Mutating a nanobody against an acyl carrier protein

The target is an acyl carrier protein from Serratia: MQDKINEILMSCLYCDKHAIAPDKNLFIDLLVDSLALAEIIFSTSECFGFEFTEDDIDMISTVKSLYRIVASKEISMQYIDQI

The starting nanobody, numbered sequentially like the target: QVQLVESGGGSVQAGGSLRLSCAASGSTLDDYVLAWFRQAPGKGREGVAVILVGAIYRDAVKGRFTISQDNAKNTLYLQMNSLKPEDTAMYYCAAREIGGPFGGGRIEENFGYWGQGTQVTVSS

Predicted structure:
């Protein structure tokens, strides 16, 4: 999961994998602007097959926060009948 | 590598309350998806609650159980209120890396770190 997210970030931000770490803030550390954020949201949605809600977008901060959102959607989509 | 140790299990009358704790060492819990599972005798292990962005609960425990996390103490909790005899089980705390891949099949197979379990027994 995180490898796919990191590839999306590298593509959208034109950086290598060493710039991407879980504690890096997308806005403060990686300097994501509104266009880059829209690209990240779209590419992540296409890659994993879900749509971000407004609450999801409000939670985006660090790279790890993006991992958390995707992991939460994966649990809800694949395992909802087992909880 | 995280190590998990549960505590707080015991015997209680129906309608009573217990609080389970899961102390973590070796890593911070903030880097994991955390869950409580339970297993009654002769039954499969089942998910009780998962905490990540918010909390997801098994329908049978909704409104009675609360999962919470204290990162300063590196501890996961399960507050169990209004206990019923059908809640009798071995309770396990479990963790998986946030960024790990999800496999098909059963949810418990996606968790790589487990405590030894703590017994909860609810008598009528």
């Amino acid at each position: 999961m995180q490898d796919k997210i990191n590839e999306i970030l590298m593509s959208c931000l034109y950086c290598d994998k060493h710039a991407i770490a879980p504690d890096k803030n997308l806005f403060i550390d990686l300097l994501v602007d509104s266009l880059a954020l829209a690209e990240i949201i779209f590419s992540t949605s296409e890659c994993f097959g879900f749509e971000f809600t407004e609450d999801d977008i409000d939670m985006i901060s660090t790279v790890k926060s993006l991992y958390r959102i995707v992991a939460s959607k994966e649990i809800s989509m694949q395992y909802i009948d087992q909880i | 590598q995280v190590q998990l140790v549960e505590s707080g299990g015991g015997s209680v009358q129906a309608g009573g309350s217990l609080r389970l704790s899961c102390a973590a060492s070796g890593s911070t819990l903030d880097d994991y998806v955390l869950a409580w599972f339970r297993q009654a005798p002769g039954k499969g292990r089942e998910g009780v609650a998962v905490i990540l962005v918010g909390a997801i609960y098994r329908d049978a425990v909704k409104g009675r159980f609360t999962i919470s996390q204290d990162n300063a103490k590196n501890t996961l909790y399960l507050q169990m209120n209004s206990l019923k005899p059908e809640d009798t089980a071995m309770y396990y705390c479990a963790a998986r890396e946030i960024g790990g891949p999800f496999g098909g099949g059963r949810i418990e197979e996606n968790f790589g770190y487990w405590g030894q379990g703590t017994q909860v027994t609810v008598s009528s």

Every structure and binding outcome here is computed, and none is measured.

Can the nanobody mutations Ile98Leu/Phe102Ile be regarded as beneficial? No, they are predicted to be detrimental. In CDR3, Phe102 lies against the target's Ala71, Glu74, Ile75 and Tyr79, whereas isoleucine gives up Ala71 for Gln78. Leu98 trades target Tyr67 for Lys64, and the binder's Gly99 loses its backbone hydrogen bond to target Gln2. Hydrophobic character alone, it seems, does not preserve the fit.

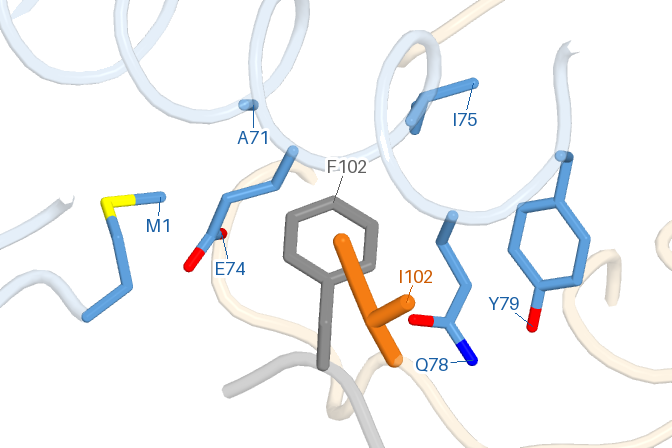
Phe102Ile near target Ala71, Glu74, Ile75 and Tyr79, with the old side chain gray, the new one orange and target residues blue. Each close-up shows one of several predicted models, with close polar atoms joined by dashes; the text counts only contacts that most of the models share.

Does Asp30Trp/Pro101Val leave binding unchanged? No, predicted binding goes down. Asp30, in CDR1, forms salt bridges with target Lys64 and Arg68. Tryptophan can rest against Arg68 but cannot pair with either charge, a plausible cost. In CDR3, Pro101 only grazes target Met1, and valine finds no lasting contact.

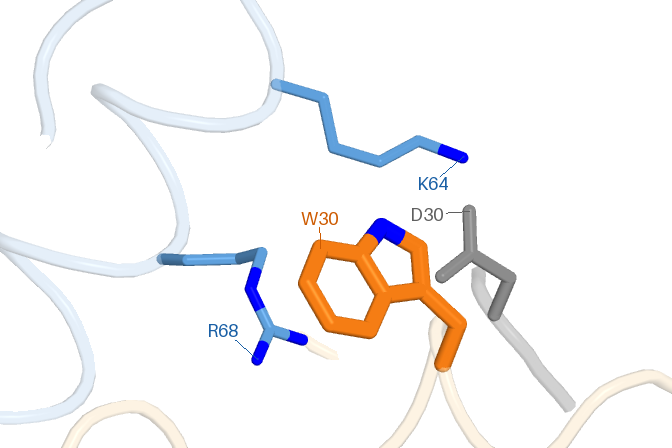
Asp30Trp with target Lys64 and Arg68.

Does Asp30Glu/Ile56Val favour binding or disfavour it? The model disfavours it. Glutamate keeps the negative charge yet loses both salt bridges, so side-chain length probably matters too. In CDR2, Val56 still meets target Ile83, as isoleucine does.

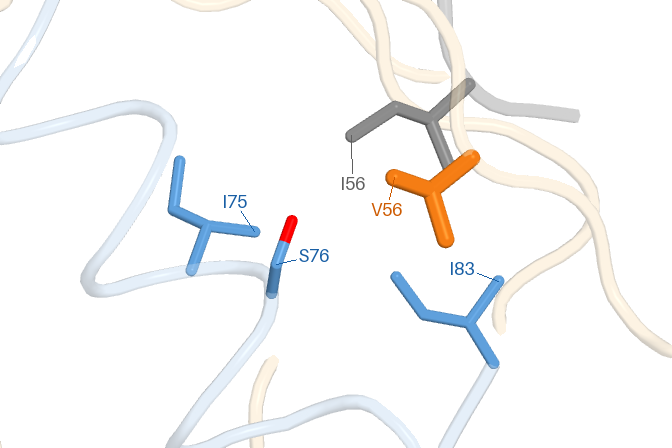
Ile56Val with target Ile75, Ser76 and Ile83.

Would Asp31Ser/Gly99Asp hurt binding? Yes, binding is expected to suffer. Neutral serine cannot keep Asp31's salt bridge to target Lys64, and the neighbouring Asp30 loses its bridge to Arg68. Asp99 touches target Gln2 but lacks glycine's backbone hydrogen bond to it. Any of these polar losses could contribute.

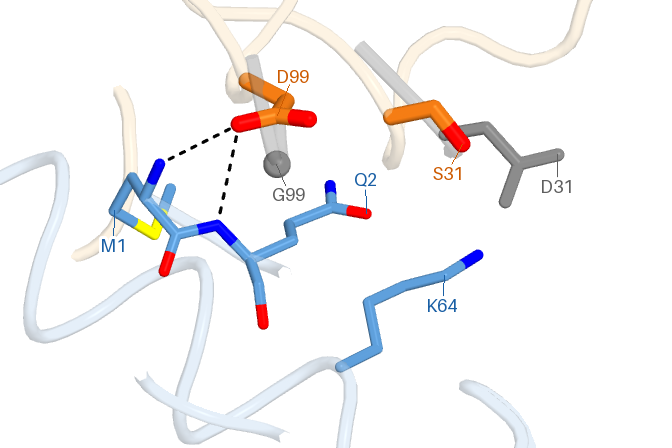
Gly99Asp and Asp31Ser with target Met1, Gln2 and Lys64.

After Asp31Thr/Leu52Glu, does binding go down? Yes, the prediction falls steeply, and the model cannot place the nanobody with confidence. In the baseline, Leu52 of CDR2 sits on the target's helical Arg68, Ala71 and Ser72. Burying a charge there may be costly, and threonine removes the charge that pairs with target Lys64, but without a reliable structure these remain guesses.

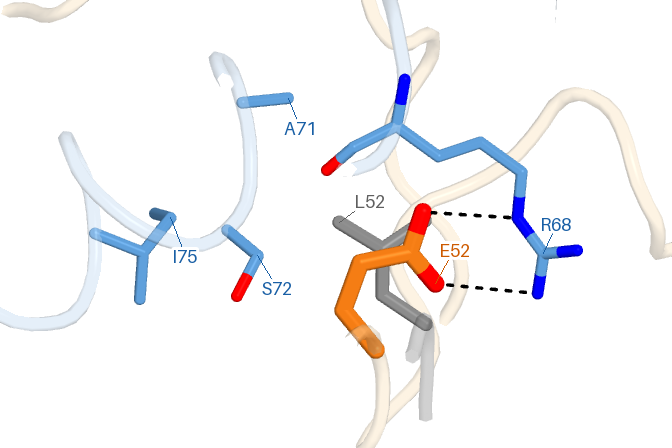
Leu52Glu with target Arg68, Ala71, Ser72 and Ile75.

Is the interaction likely to be reinforced by Leu52Phe/Phe102Ser? No, it is predicted to be undermined. Phe52 keeps leucine's partners and also reaches target Ile75, but little Ser102 abandons the patch its predecessor covers and merely brushes Gln78. The binder's Asp30, Ile56 and Arg58 lose contacts too, which new ones to target Tyr79 apparently cannot offset.

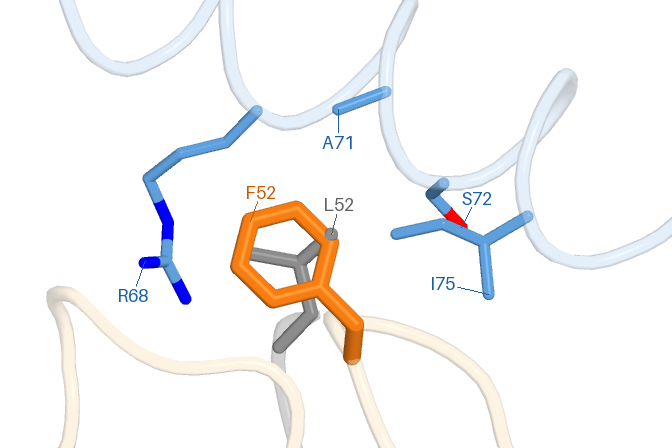
Leu52Phe with target Arg68, Ala71, Ser72 and Ile75.

Can Leu52Val/Ile107Leu be counted as beneficial? Yes, predicted binding improves, and this candidate becomes the baseline. Val52 still lies on target Arg68, Ala71 and Ser72. In CDR3, Leu107 keeps isoleucine's packing against target Tyr79, Gln82 and Ile83, and its backbone hydrogen bond to Gln82. Unchanged partners do not explain the gain; one or both side chains may simply fit more comfortably.

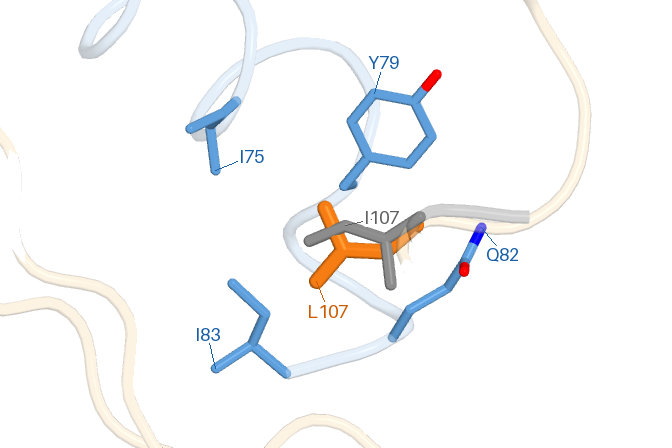
Ile107Leu with target Ile75, Tyr79, Gln82 and Ile83.

Does Ile56Tyr/Gly99Arg leave binding where it is? No, computed binding drops below the new baseline. Tyr56 leaves target Ile83 to hydrogen-bond with Ser72 and lean on Ile75 and Ser76. Arg99 keeps the backbone bond to target Gln2, adds another bond to it, and reaches Pro22 and Tyr67. The interface looks richer, so the contacts leave this loss unexplained.

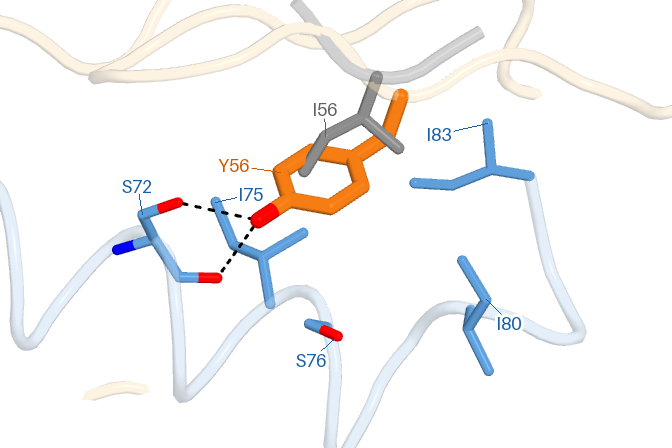
Ile56Tyr with target Ser72, Ile75, Ser76 and Ile83.

Does Val52Arg/Gly99Ala help binding or hinder it? It is predicted to hinder it badly, and no trustworthy arrangement of the complex emerges. Arginine would bring a long, positive side chain up against the target's own Arg68, while alanine restricts a flexible loop position. Either could be responsible, though both charges tried at position 52 accompany a collapse.

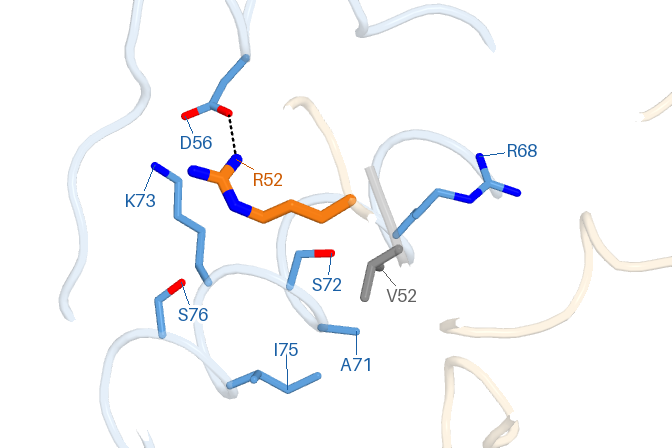
Val52Arg with target Arg68, Ala71, Ser72 and Lys73.

Would Arg58Asn/Asn110Ser cost us any binding? No, the prediction is essentially neutral, and the baseline stays. In CDR2, Asn58 still touches target Ile83 but lacks arginine's hydrogen bond to the Gln82 backbone. In CDR3, Ser110 lacks asparagine's bond to target Tyr79, and Gly105 lets go of Gln82. These hydrogen bonds seem dispensable, perhaps because water can replace them.

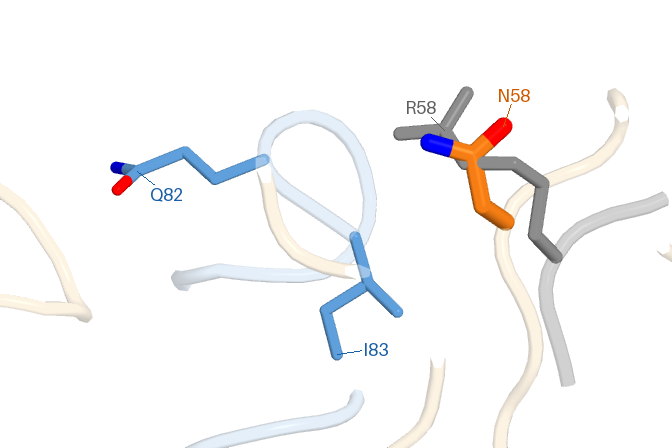
Arg58Asn with target Gln82 and Ile83.

With Arg58Trp/Gly105Gln, does binding fall? Yes, in the model it does. Trp58 moves from target Gln82 and Ile83 to Ile80, and Gln105 only skims Tyr79. Backbone hydrogen bonds from binder positions 103, 105 and 107 vanish, while Gly104 gains one to target Tyr79. The added bulk may unsettle the way CDR3 holds the target's tail.

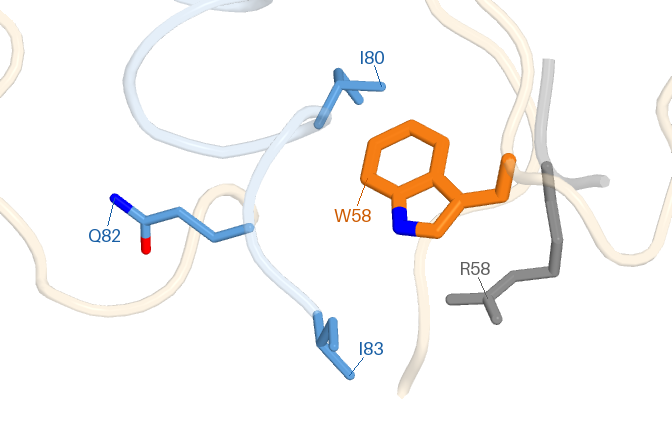
Arg58Trp with target Ile80, Gln82 and Ile83.

Is Ile56Gln/Ile98Val likely to strengthen the interaction? Yes, it is predicted to, and both mutations join the baseline. Gln56 exchanges target Ile83 for a hydrogen bond to the Ser72 backbone and contact with Ser76, polar surroundings that suit an amide. Val98 releases target Lys64 but retains Tyr67 and Arg68, and Val52 gains a backbone bond to Arg68. Tyrosine at 56 also bonds to Ser72, in a losing candidate, so that bond is no guarantee, and neither mutation can claim sole credit.

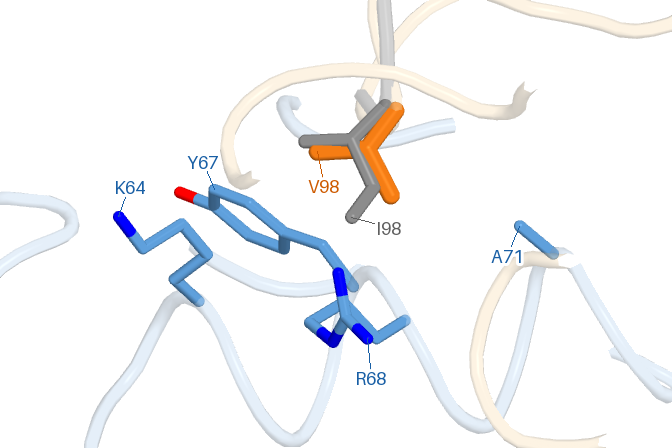
Ile98Val with target Lys64, Tyr67, Arg68 and Ala71.

Can we regard Phe102Leu/Asn110Val as beneficial? No, it is predicted to be strongly detrimental. Leu102 loses target Ala71 and Ile75 while picking up Gln78, and Val110 touches Tyr79 without a hydrogen bond. The binder's Asp30, Val52 and Val53 also shed contacts along the target helix. Since serine at 110 is tolerated without that bond, suspicion falls on the missing ring or on valine's greasy, branched shape.

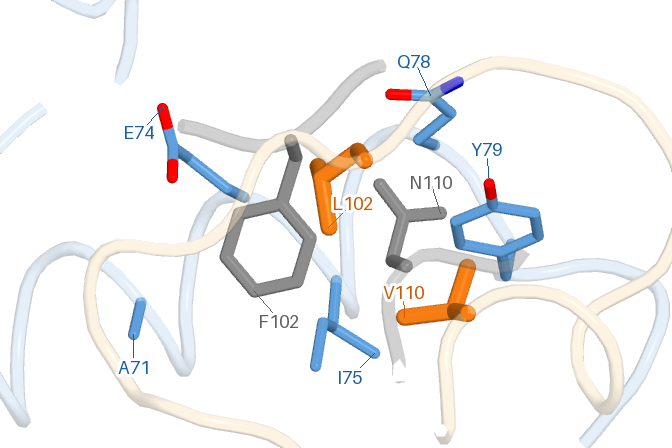
Phe102Leu and Asn110Val with target Ala71, Glu74, Ile75, Gln78 and Tyr79.

Is binding unchanged by Val52Leu/Gly103Tyr? No, it is expected to weaken. The restored leucine now meets only target Ser72, losing Ala71 and Arg68, backbone bond included. Tyr103 forfeits glycine's backbone bond to target Tyr79 and hardly touches it. This fits a preference for small residues at these positions, without separating their effects.

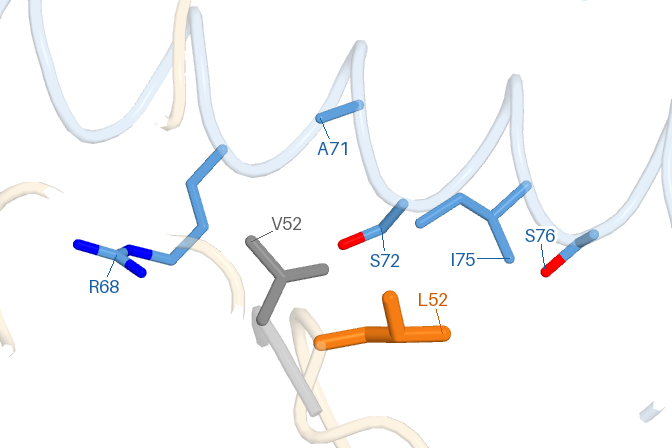
Val52Leu with target Arg68, Ala71 and Ser72.

Does Val53Asn/Gly100Trp favour binding or work against it? Neither, the model suggests, so the baseline stands. In CDR2, Val53 nestles among target Met59, Arg68, Ile69 and Ser72; asparagine keeps Met59 and hydrogen-bonds to Arg68, perhaps making up for lost packing. Trp100, like glycine, scarcely reaches target Met1, so its bulk adds little to the interface.

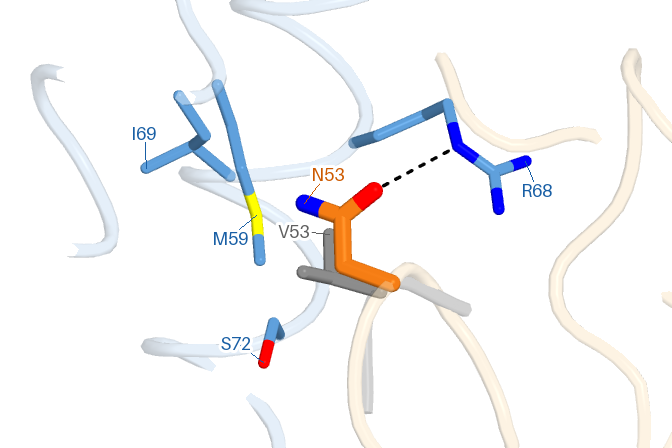
Val53Asn with target Met59, Arg68, Ile69 and Ser72.

Does Tyr57Phe/Asn110Met harm binding? Yes, predicted binding suffers. Position 57 in CDR2 only grazes target Ile83 with either ring, while Met110 replaces the hydrogen bond to Tyr79 with packing. Taken with the serine and valine candidates, this hints that position 110 prefers a small polar residue, although the lost hydroxyl at 57 could also matter.

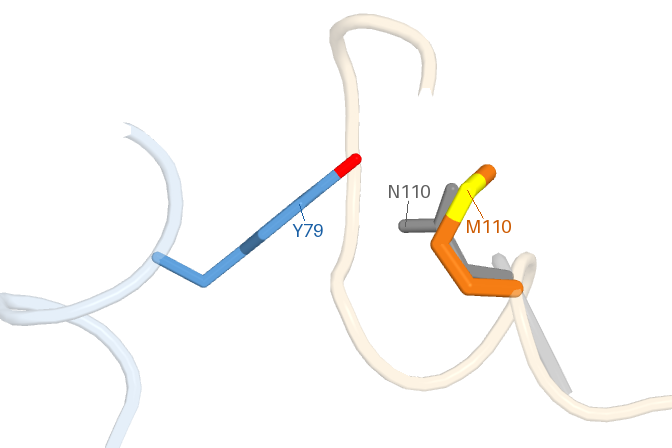
Asn110Met with target Tyr79.

After Tyr57Leu/Phe102Tyr, does binding decline? Yes, sharply, according to the model. Leu57 remains at the fringe of target Ile83, and Tyr102 keeps all of phenylalanine's partners while adding Met1. The contacts do not account for so large a loss. The new hydroxyl may be poorly accommodated, or Tyr57 may support the nanobody's own structure.

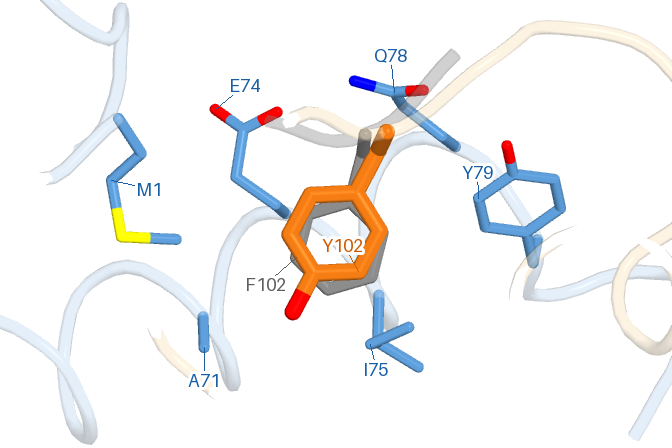
Phe102Tyr with target Met1, Ala71, Glu74, Ile75 and Tyr79.

Is the interaction likely to be reinforced by Val50Glu/Pro101Asn? No, it is predicted to be severely undermined, with no dependable model of the complex. Val50 in CDR2 packs against target Ile83, a hydrophobic partner ill suited to a carboxylate. Pro101 has little target contact but may hold CDR3 in shape, so either mutation could be the cause.

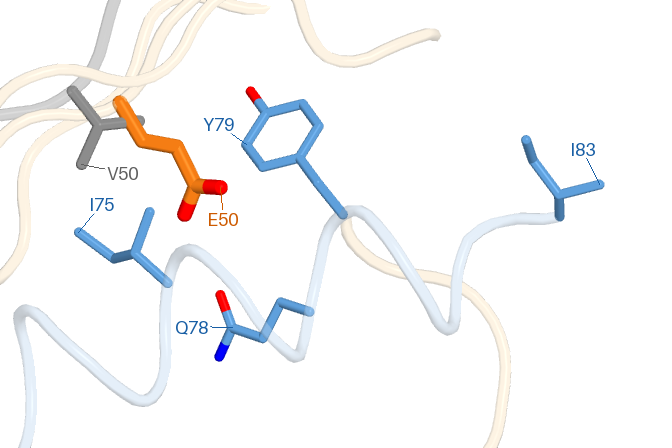
Val50Glu with target Ile75, Tyr79 and Ile83.

The best design overall carries Leu52Val/Ile56Gln/Ile98Val/Ile107Leu. It has a confidently modelled interface and is predicted to bind far better than the start: QVQLVESGGGSVQAGGSLRLSCAASGSTLDDYVLAWFRQAPGKGREGVAVIVVGAQYRDAVKGRFTISQDNAKNTLYLQMNSLKPEDTAMYYCAAREVGGPFGGGRLEENFGYWGQGTQVTVSS

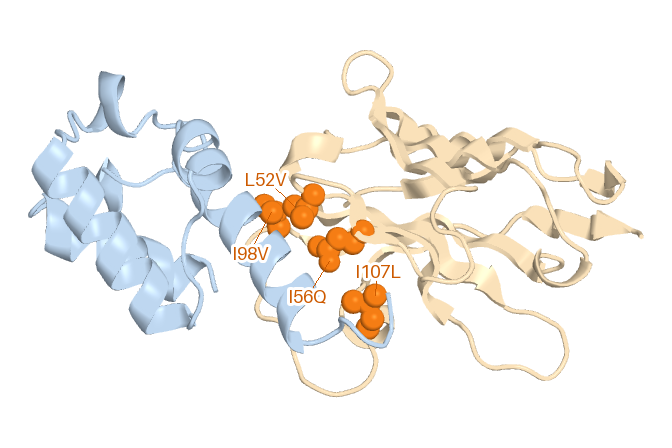
The final complex, with the target pale blue, the binder pale orange and side chains that differ from the start as orange spheres.

What, then, does this target want? Every candidate changes a pair of residues, so single-position preferences are inferences. Along the target's helical face, the predictions favour Asp30 and Asp31 opposite the positive patch of Lys64 and Arg68, compact valines at 52 and 98 around Arg68, and a polar glutamine at 56 beside Ser72 and Ser76. Phe102 covers target Ala71, Glu74, Ile75 and Tyr79, and every candidate replacing it fares worse.

At the target's tail, they favour hydrophobic Val50 and Leu107 against Ile83, and a small polar residue at 110 near Tyr79. Glycines at 103 and 105 offer backbone hydrogen bonds to that tail, as Gly99 does to target Gln2. Binder positions 53, 58 and 100 show some latitude. The predictions argue against charge at 50 or 52, replacing the CDR1 aspartates, enlarging the hydrogen-bonding glycines, and assuming that more contacts make a better binder.